Designing a nanobody against a DUF2188 domain-containing protein

This site asked a binder to cover a small nonpolar patch ringed by charges of both signs, while also meeting the polar backbone of a strand. It spanned a strand and a helix of a DUF2188 domain-containing protein from Actinomycetes, whose sequence here may be one domain of the whole. Every structure and binding outcome below was predicted by computation, and none was measured.

Target sequence: MSQPPVETYYENGKWKDKVEGKERAFKTFETKAEAQAAGRERAKELETEHIIKNMDGKISEKKSYGNDPRPPKGSRG

Starting nanobody: QVQLQESGGGLVQAGGSLRLSCAASGNIDSFDTVGWYRQAPGKEREFVAGIILRSLKFYADSVKGRFTISRDNAKNTVYLQMNSLKPEDTAVYYCAVQKDGDYRDASSYDYWGQGTQVTVSS

The two are predicted to dock like this:
Amino acid sequence: MSQPPVETYYENGKWKDKVEGKERAFKTFETKAEAQAAGRERAKELETEHIIKNMDGKISEKKSYGNDPRPPKGSRG
Amino acid sequence: QVQLQESGGGLVQAGGSLRLSCAASGNIDSFDTVGWYRQAPGKEREFVAGIILRSLKFYADSVKGRFTISRDNAKNTVYLQMNSLKPEDTAVYYCAVQKDGDYRDASSYDYWGQGTQVTVSS
Repeated sequence: MSQPPVETYYENGKWKDKVEGKERAFKTFETKAEAQAAGRERAKELETEHIIKNMDGKISEKKSYGNDPRPPKGSRG
Repeated sequence: QVQLQESGGGLVQAGGSLRLSCAASGNIDSFDTVGWYRQAPGKEREFVAGIILRSLKFYADSVKGRFTISRDNAKNTVYLQMNSLKPEDTAVYYCAVQKDGDYRDASSYDYWGQGTQVTVSS
């Protein structure tokens, strides 16, 4: 139903972005900050989650761009 | 099929400015990355600046703060504004487009322009 997430990860000395389920990264960068920015833009485009992993492969952050992350009006601010 | 044509090169004094243009014969919006590379005599072609996903801008350290990449989707054109030029900026400048891949890997670019000469004199 939803689009697969975009993943920002570290591999072979480089920071990369791929759409989960795809074999190849769509962009490769020298720094995490660059890769994270590109992954964010693609996740916004696809209206999906952006999953950011540490160098060891563990998830450090998840962000959603396809669902409204804010609670309904009148809920805890 | 995309054909790319650079323009705006020339001879300029150190400290001067030039604006390079990269005009495409096809729609460059279908490519995620537009990059500028340069090659000085006797040197390898090196990355200068790129714009990725129409918004993210990247620069080589040697040009950061002096060069600005921009894109005019309506004109199918990408620009490289080069300020505070130095003799070490002398090179043939190429634009290129890439669907996927590492923006620093010239071999992964799909189409290249023919290049425009930039010469910066002392």

Numbering ran sequentially along each chain, without an antibody scheme. The target's strand held F26 to F29, followed by E30 in a loop, and its helix presented E34, A37, A38, E41, R42 and E45. The nanobody's CDR3 lay along the strand, CDR2 reached across strand and helix, and CDR1 met target K27 and R42. Each design was made from and compared with the working design, the best one up to that point.

1. With L53→V in CDR2, the nanobody was expected to be a stronger binder. Leucine had rested on target A38, whereas valine touched K27, A38 and E41. Binder D32 also gained a salt bridge to target K27, and binder S55 a hydrogen bond to target E41. The shorter side chain may have let the loop settle closer. V53 entered the working design.

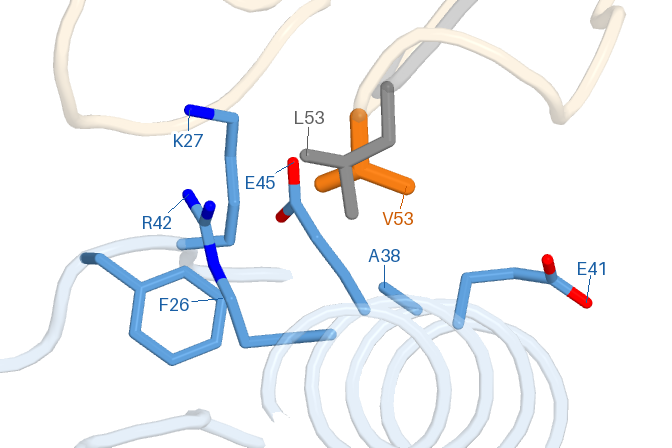
L53→V, with the old side chain in gray, the new one in orange and target residues including K27, A38 and E41 in blue. Throughout, dashed lines are the polar contacts of just the one model drawn; the text counts only contacts that most of the models share.

2. D102→F in CDR3 made binding far less likely, by the model. Aspartate had lain against target T28, near the like charge of E30. Phenylalanine removed that charge, but the nanobody could no longer be placed reliably, perhaps because a large nonpolar ring suited this polar spot poorly. The working design stood.

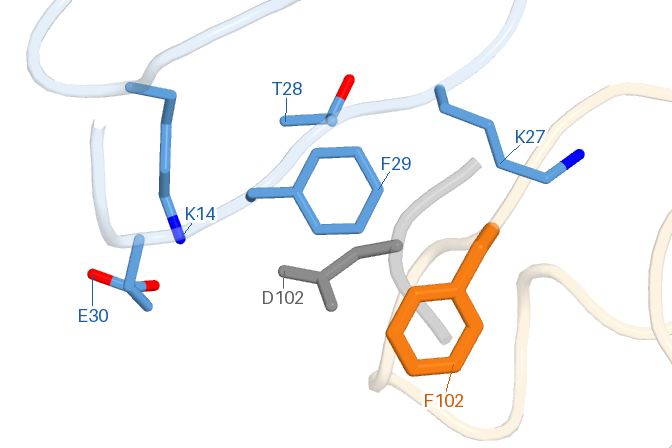
D102→F, laid onto the earlier design's pose, near target T28, F29 and E30.

3. With D102→N, the modelled interaction got much stronger. Asparagine kept the contact with target T28 without setting a negative charge beside E30, so relief of repulsion at nearly unchanged size was the likely cause. Binder Y103 gained packing against target E34, while binder I52 and R104 lost theirs against target K27 and E30, respectively. N102 was carried forward.

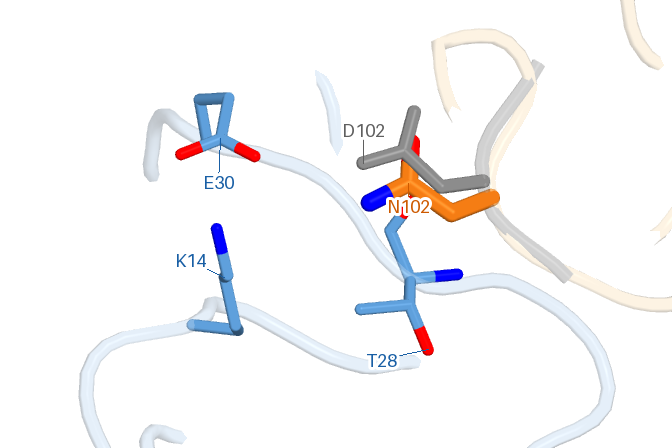
D102→N beside target K14, T28 and E30.

4. R104→Y in CDR3 was expected to give a much weaker binder. Arginine had no lasting target contact in the working design, and tyrosine both touched and hydrogen-bonded to target E30. However, binder G101 lost its backbone hydrogen bond to target T28, and binder Y103 its packing against target E34. The new contact may have drawn the loop away from more valuable ones. R104 stayed.

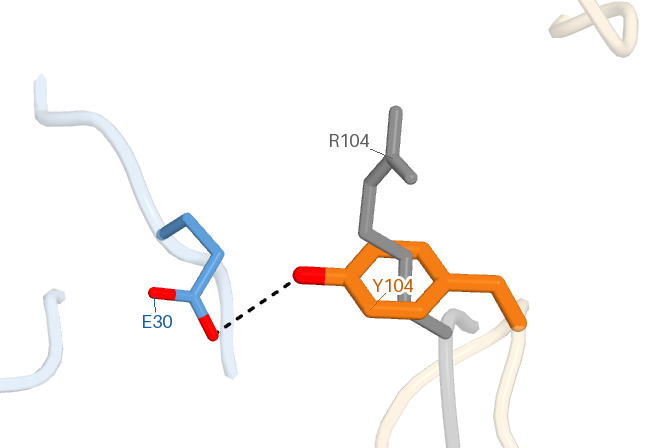
R104→Y beside target E30.

5. After G101→R in CDR3, the model made binding much less likely. Glycine had formed backbone-to-backbone hydrogen bonds with target F26 and T28, and the arginine variant had no dependable placement. Lacking a side chain, glycine can approach closely and adopt unusual backbone angles, either of which this pairing may have required. G101 was retained.

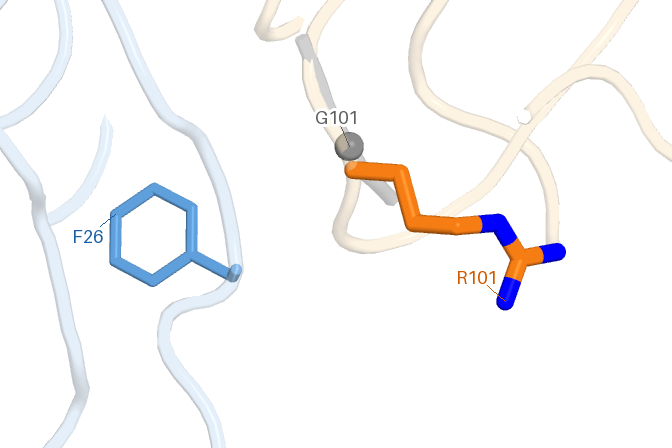
G101→R beside target F26.

6. The modelled interaction became much weaker with L56→M in CDR2. Leucine had covered A37, A38 and E41 on the target helix, but methionine reached only the alanines. Although both are hydrophobic, branched leucine probably fitted this surface better than a flexible, linear chain. The replacement was dropped.

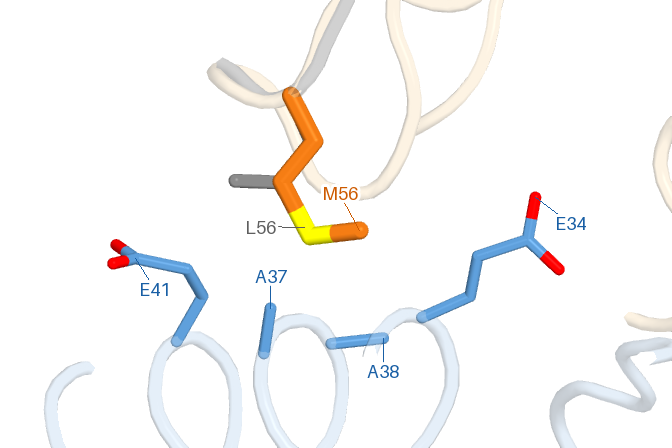
L56→M against target E34, A37, A38 and E41.

7. N102→V left the nanobody far less likely to bind, by the model. Valine still touched target T28, and the only new feature was binder R54 lying near the like charge of target R42. These contacts did not fully explain so large a loss, though the position may have preferred a polar amide to a branched hydrocarbon. N102 remained.

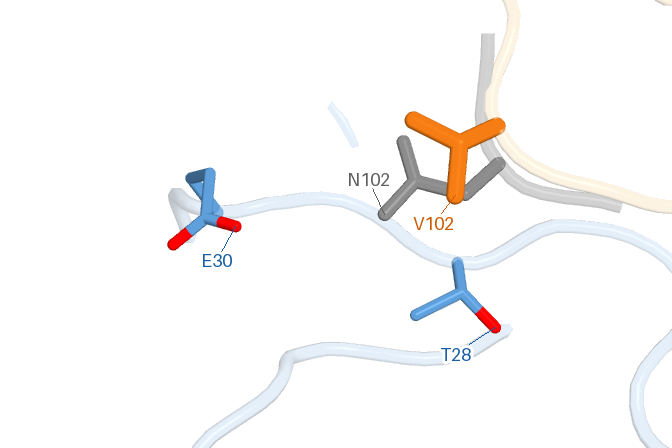
N102→V beside target T28 and E30.

8. The design carrying F58→N in CDR2 was expected to be a much weaker binder. The ring had leaned on target E34, whereas asparagine made no persistent contact. The small polar side chain apparently could not cover the same surface, and F58 was kept.

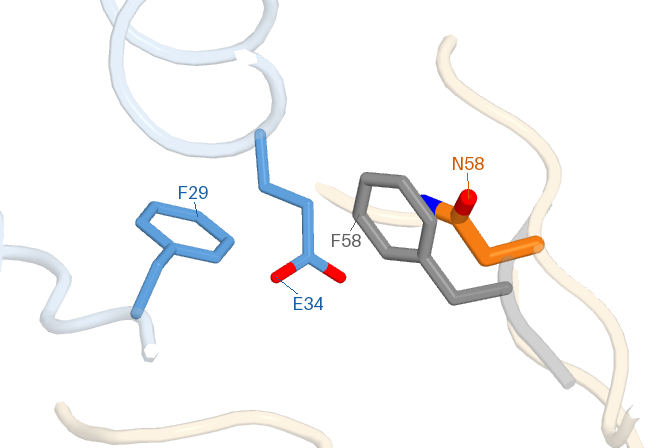
F58→N near target F29 and E34.

9. Together, F58→S in CDR2 and Q98→L in CDR3 greatly weakened the modelled interaction. Binder F58 had lain against target E34, while binder Q98 only grazed target K27. The variant's position on the target was uncertain. Losing the ring was a plausible cause, given the previous design, but the leucine was never tested alone. Neither replacement was kept.

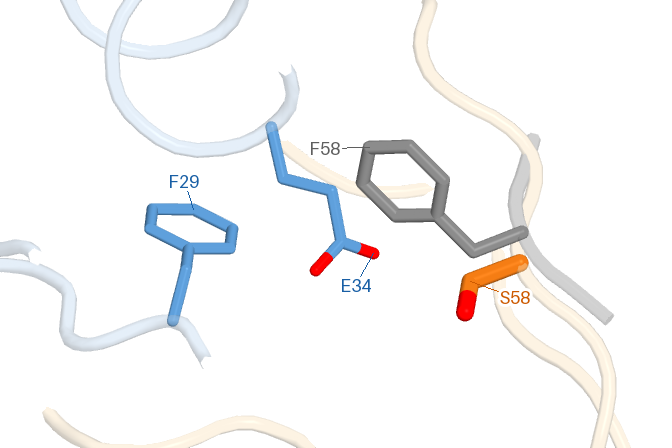
F58→S near target F29 and E34.

10. By the model, L56→P made binding far less likely. No trustworthy arrangement emerged to compare with leucine's contacts on target A37, A38 and E41. Proline has less reach and restricts the backbone, so it may have both uncovered the helix and bent CDR2. L56 stayed.

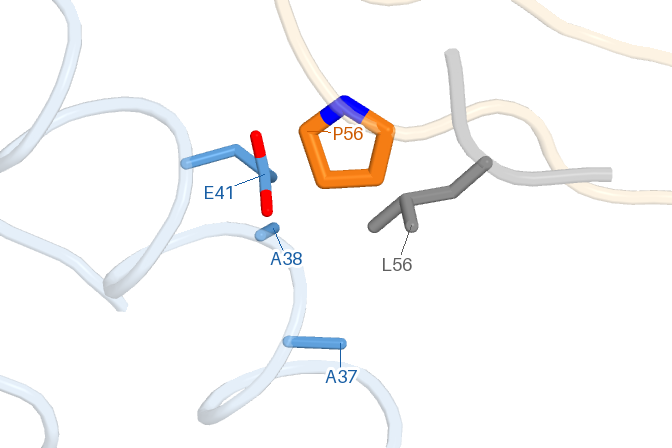
L56→P near target A37, A38 and E41.

11. S55→R in CDR2 left the modelled interaction essentially unchanged. Serine had only brushed target E41 in the working design, while arginine lay against it and formed a salt bridge. The cost of ordering and partly dehydrating a long charged side chain may have cancelled the gain. The working design kept S55.

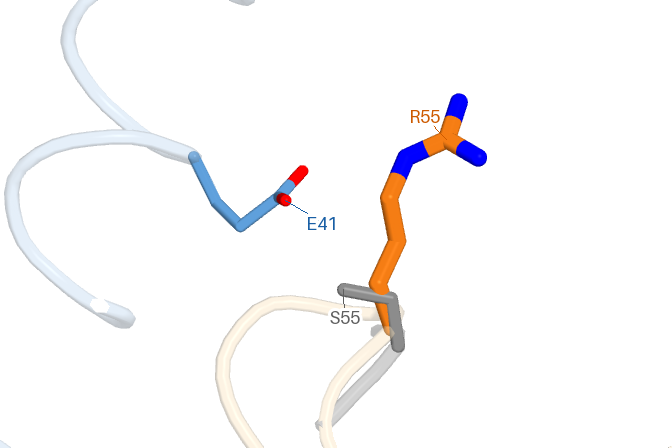
S55→R beside target E41.

12. With Y103→A in CDR3, a much weaker binder was expected. Tyrosine had contacted target F29 and E34 and hydrogen-bonded to E34, and the alanine variant could not be positioned with any certainty. A ring with a polar tip seemed well matched to these aromatic and acidic neighbours, and a methyl group offered neither feature. Y103 was retained.

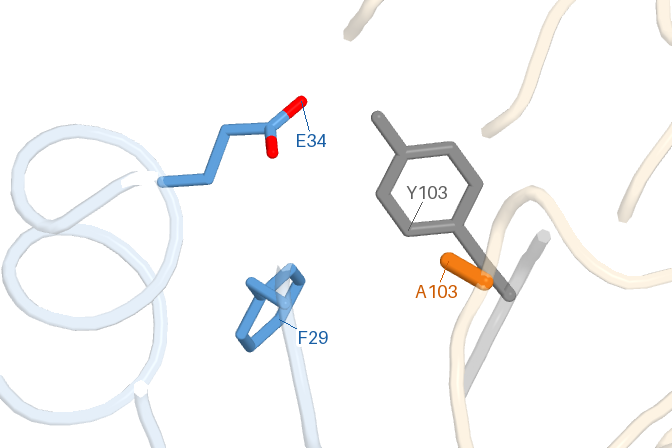
Y103→A near target F29 and E34.

13. L56→Y made the modelled interaction much weaker. Leucine had fitted over target A37, A38 and E41, but tyrosine yielded no reliable complex, possibly because its ring was too bulky. Alongside the methionine and proline results, this suggested a need for leucine's particular shape. The working design was unchanged.

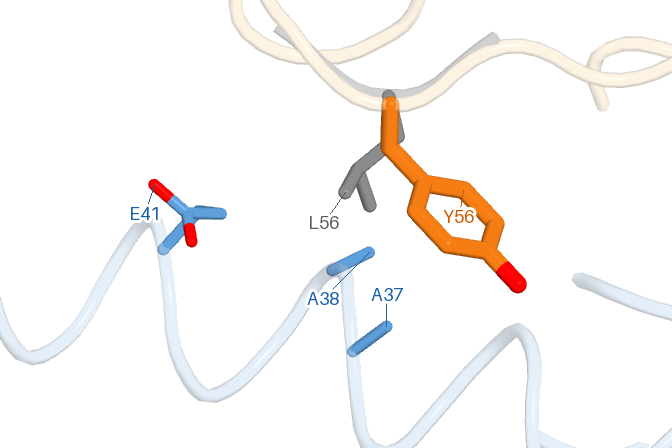
L56→Y, laid onto the earlier design's pose, near target A37, A38 and E41.

14. Combining T33→S in CDR1 with I52→V in CDR2 made the nanobody more likely to bind, by the model. Serine, like threonine before it, only skimmed target K27. Valine kept isoleucine's contact with target F29 and added one with K27. Each replacement removed a methyl group, which may have eased the fit around that lysine, but their effects could not be separated. Both joined the working design.

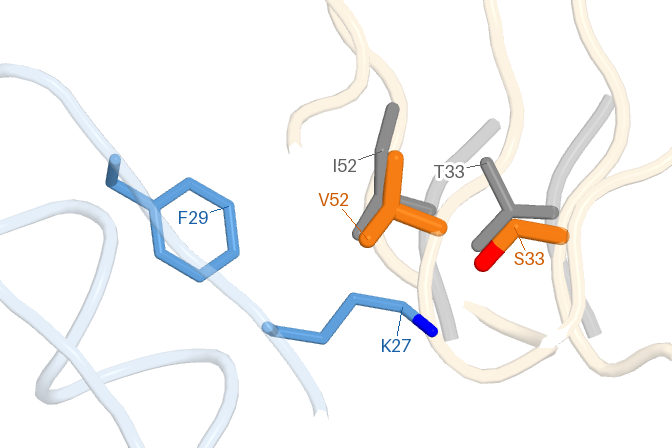
I52→V and T33→S beside target K27 and F29.

15. The design with V53→P in CDR2 and N102→V in CDR3 was expected to be a far weaker binder. Binder V53 had touched target K27, A38 and E41, and binder N102 target T28, but the variant's contacts could not be trusted. Valine at 102 had already been unfavorable alone, so the proline's share remained unknown. Both were discarded.

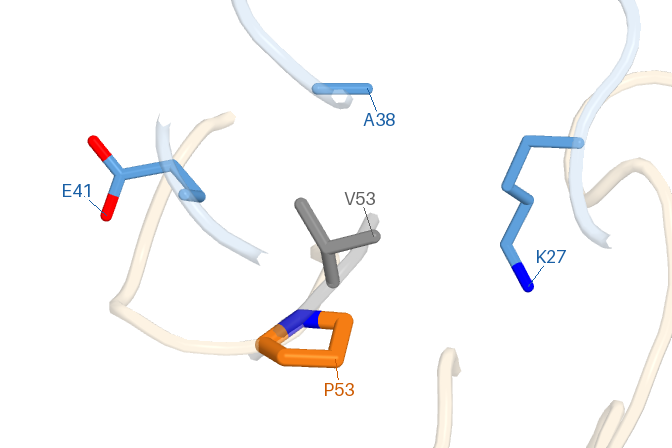
V53→P, laid onto the earlier design's pose, near target K27, A38 and E41.

16. With N102→T and Y103→H in CDR3, the modelled interaction got far weaker. Asparagine had rested on target T28, while tyrosine met target F29 and hydrogen-bonded to E34. The variant found no convincing placement. Threonine branches near the backbone as valine does, and histidine is shorter than tyrosine, so either or both could have been responsible. Neither was adopted.

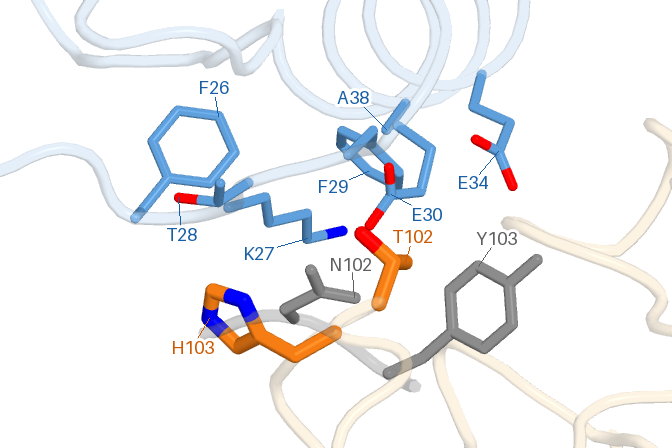
Y103→H and N102→T near target residues including T28, F29, E30 and E34.

The best design overall was design 14, which carried T33→S, I52→V, L53→V and D102→N. It was expected to be a much stronger binder than the starting nanobody, and its interface was predicted with confidence.

Final nanobody: QVQLQESGGGLVQAGGSLRLSCAASGNIDSFDSVGWYRQAPGKEREFVAGIVVRSLKFYADSVKGRFTISRDNAKNTVYLQMNSLKPEDTAVYYCAVQKDGNYRDASSYDYWGQGTQVTVSS

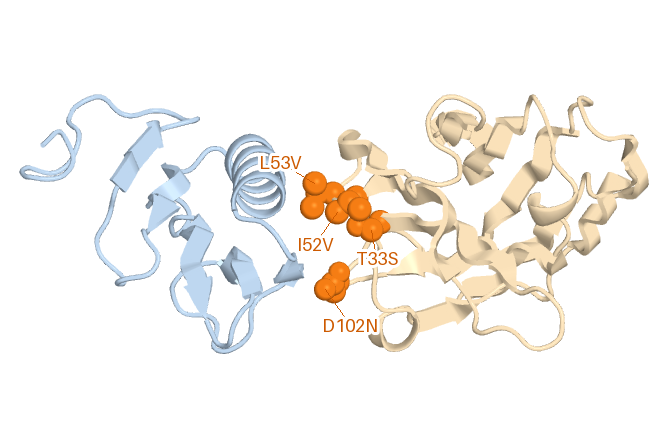
The whole final complex, with the target in pale blue, the binder in pale orange and the side chains that differ from the start as orange spheres.

Along the target strand, the predictions favored a closely fitted CDR3: glycine at 101 to pair with the backbone of target F26 and T28, neutral, polar asparagine at 102, and tyrosine at 103 to bridge target F29 and E34. In CDR2 they favored compact valines at 52 and 53 near target K27, the former tested only together with serine at 33. They also favored leucine at 56 over target A37, A38 and E41, and phenylalanine at 58 against target F29 and E34. Around this core, binder D32 formed salt bridges with target K27 and R42, binder R54 paired with target E45, and binder K99 and D100 met the strand, although none of these was varied.

The predictions argued against an acidic or nonpolar residue at binder position 102, a large side chain at 101, reshaping L56, and removing the rings at 58 or 103. Extra contacts from binder positions 55 and 104 to the target's glutamates brought no predicted benefit. What the model rewarded here was modest change that trimmed bulk or removed a like charge while preserving the backbone pairing and the nonpolar core.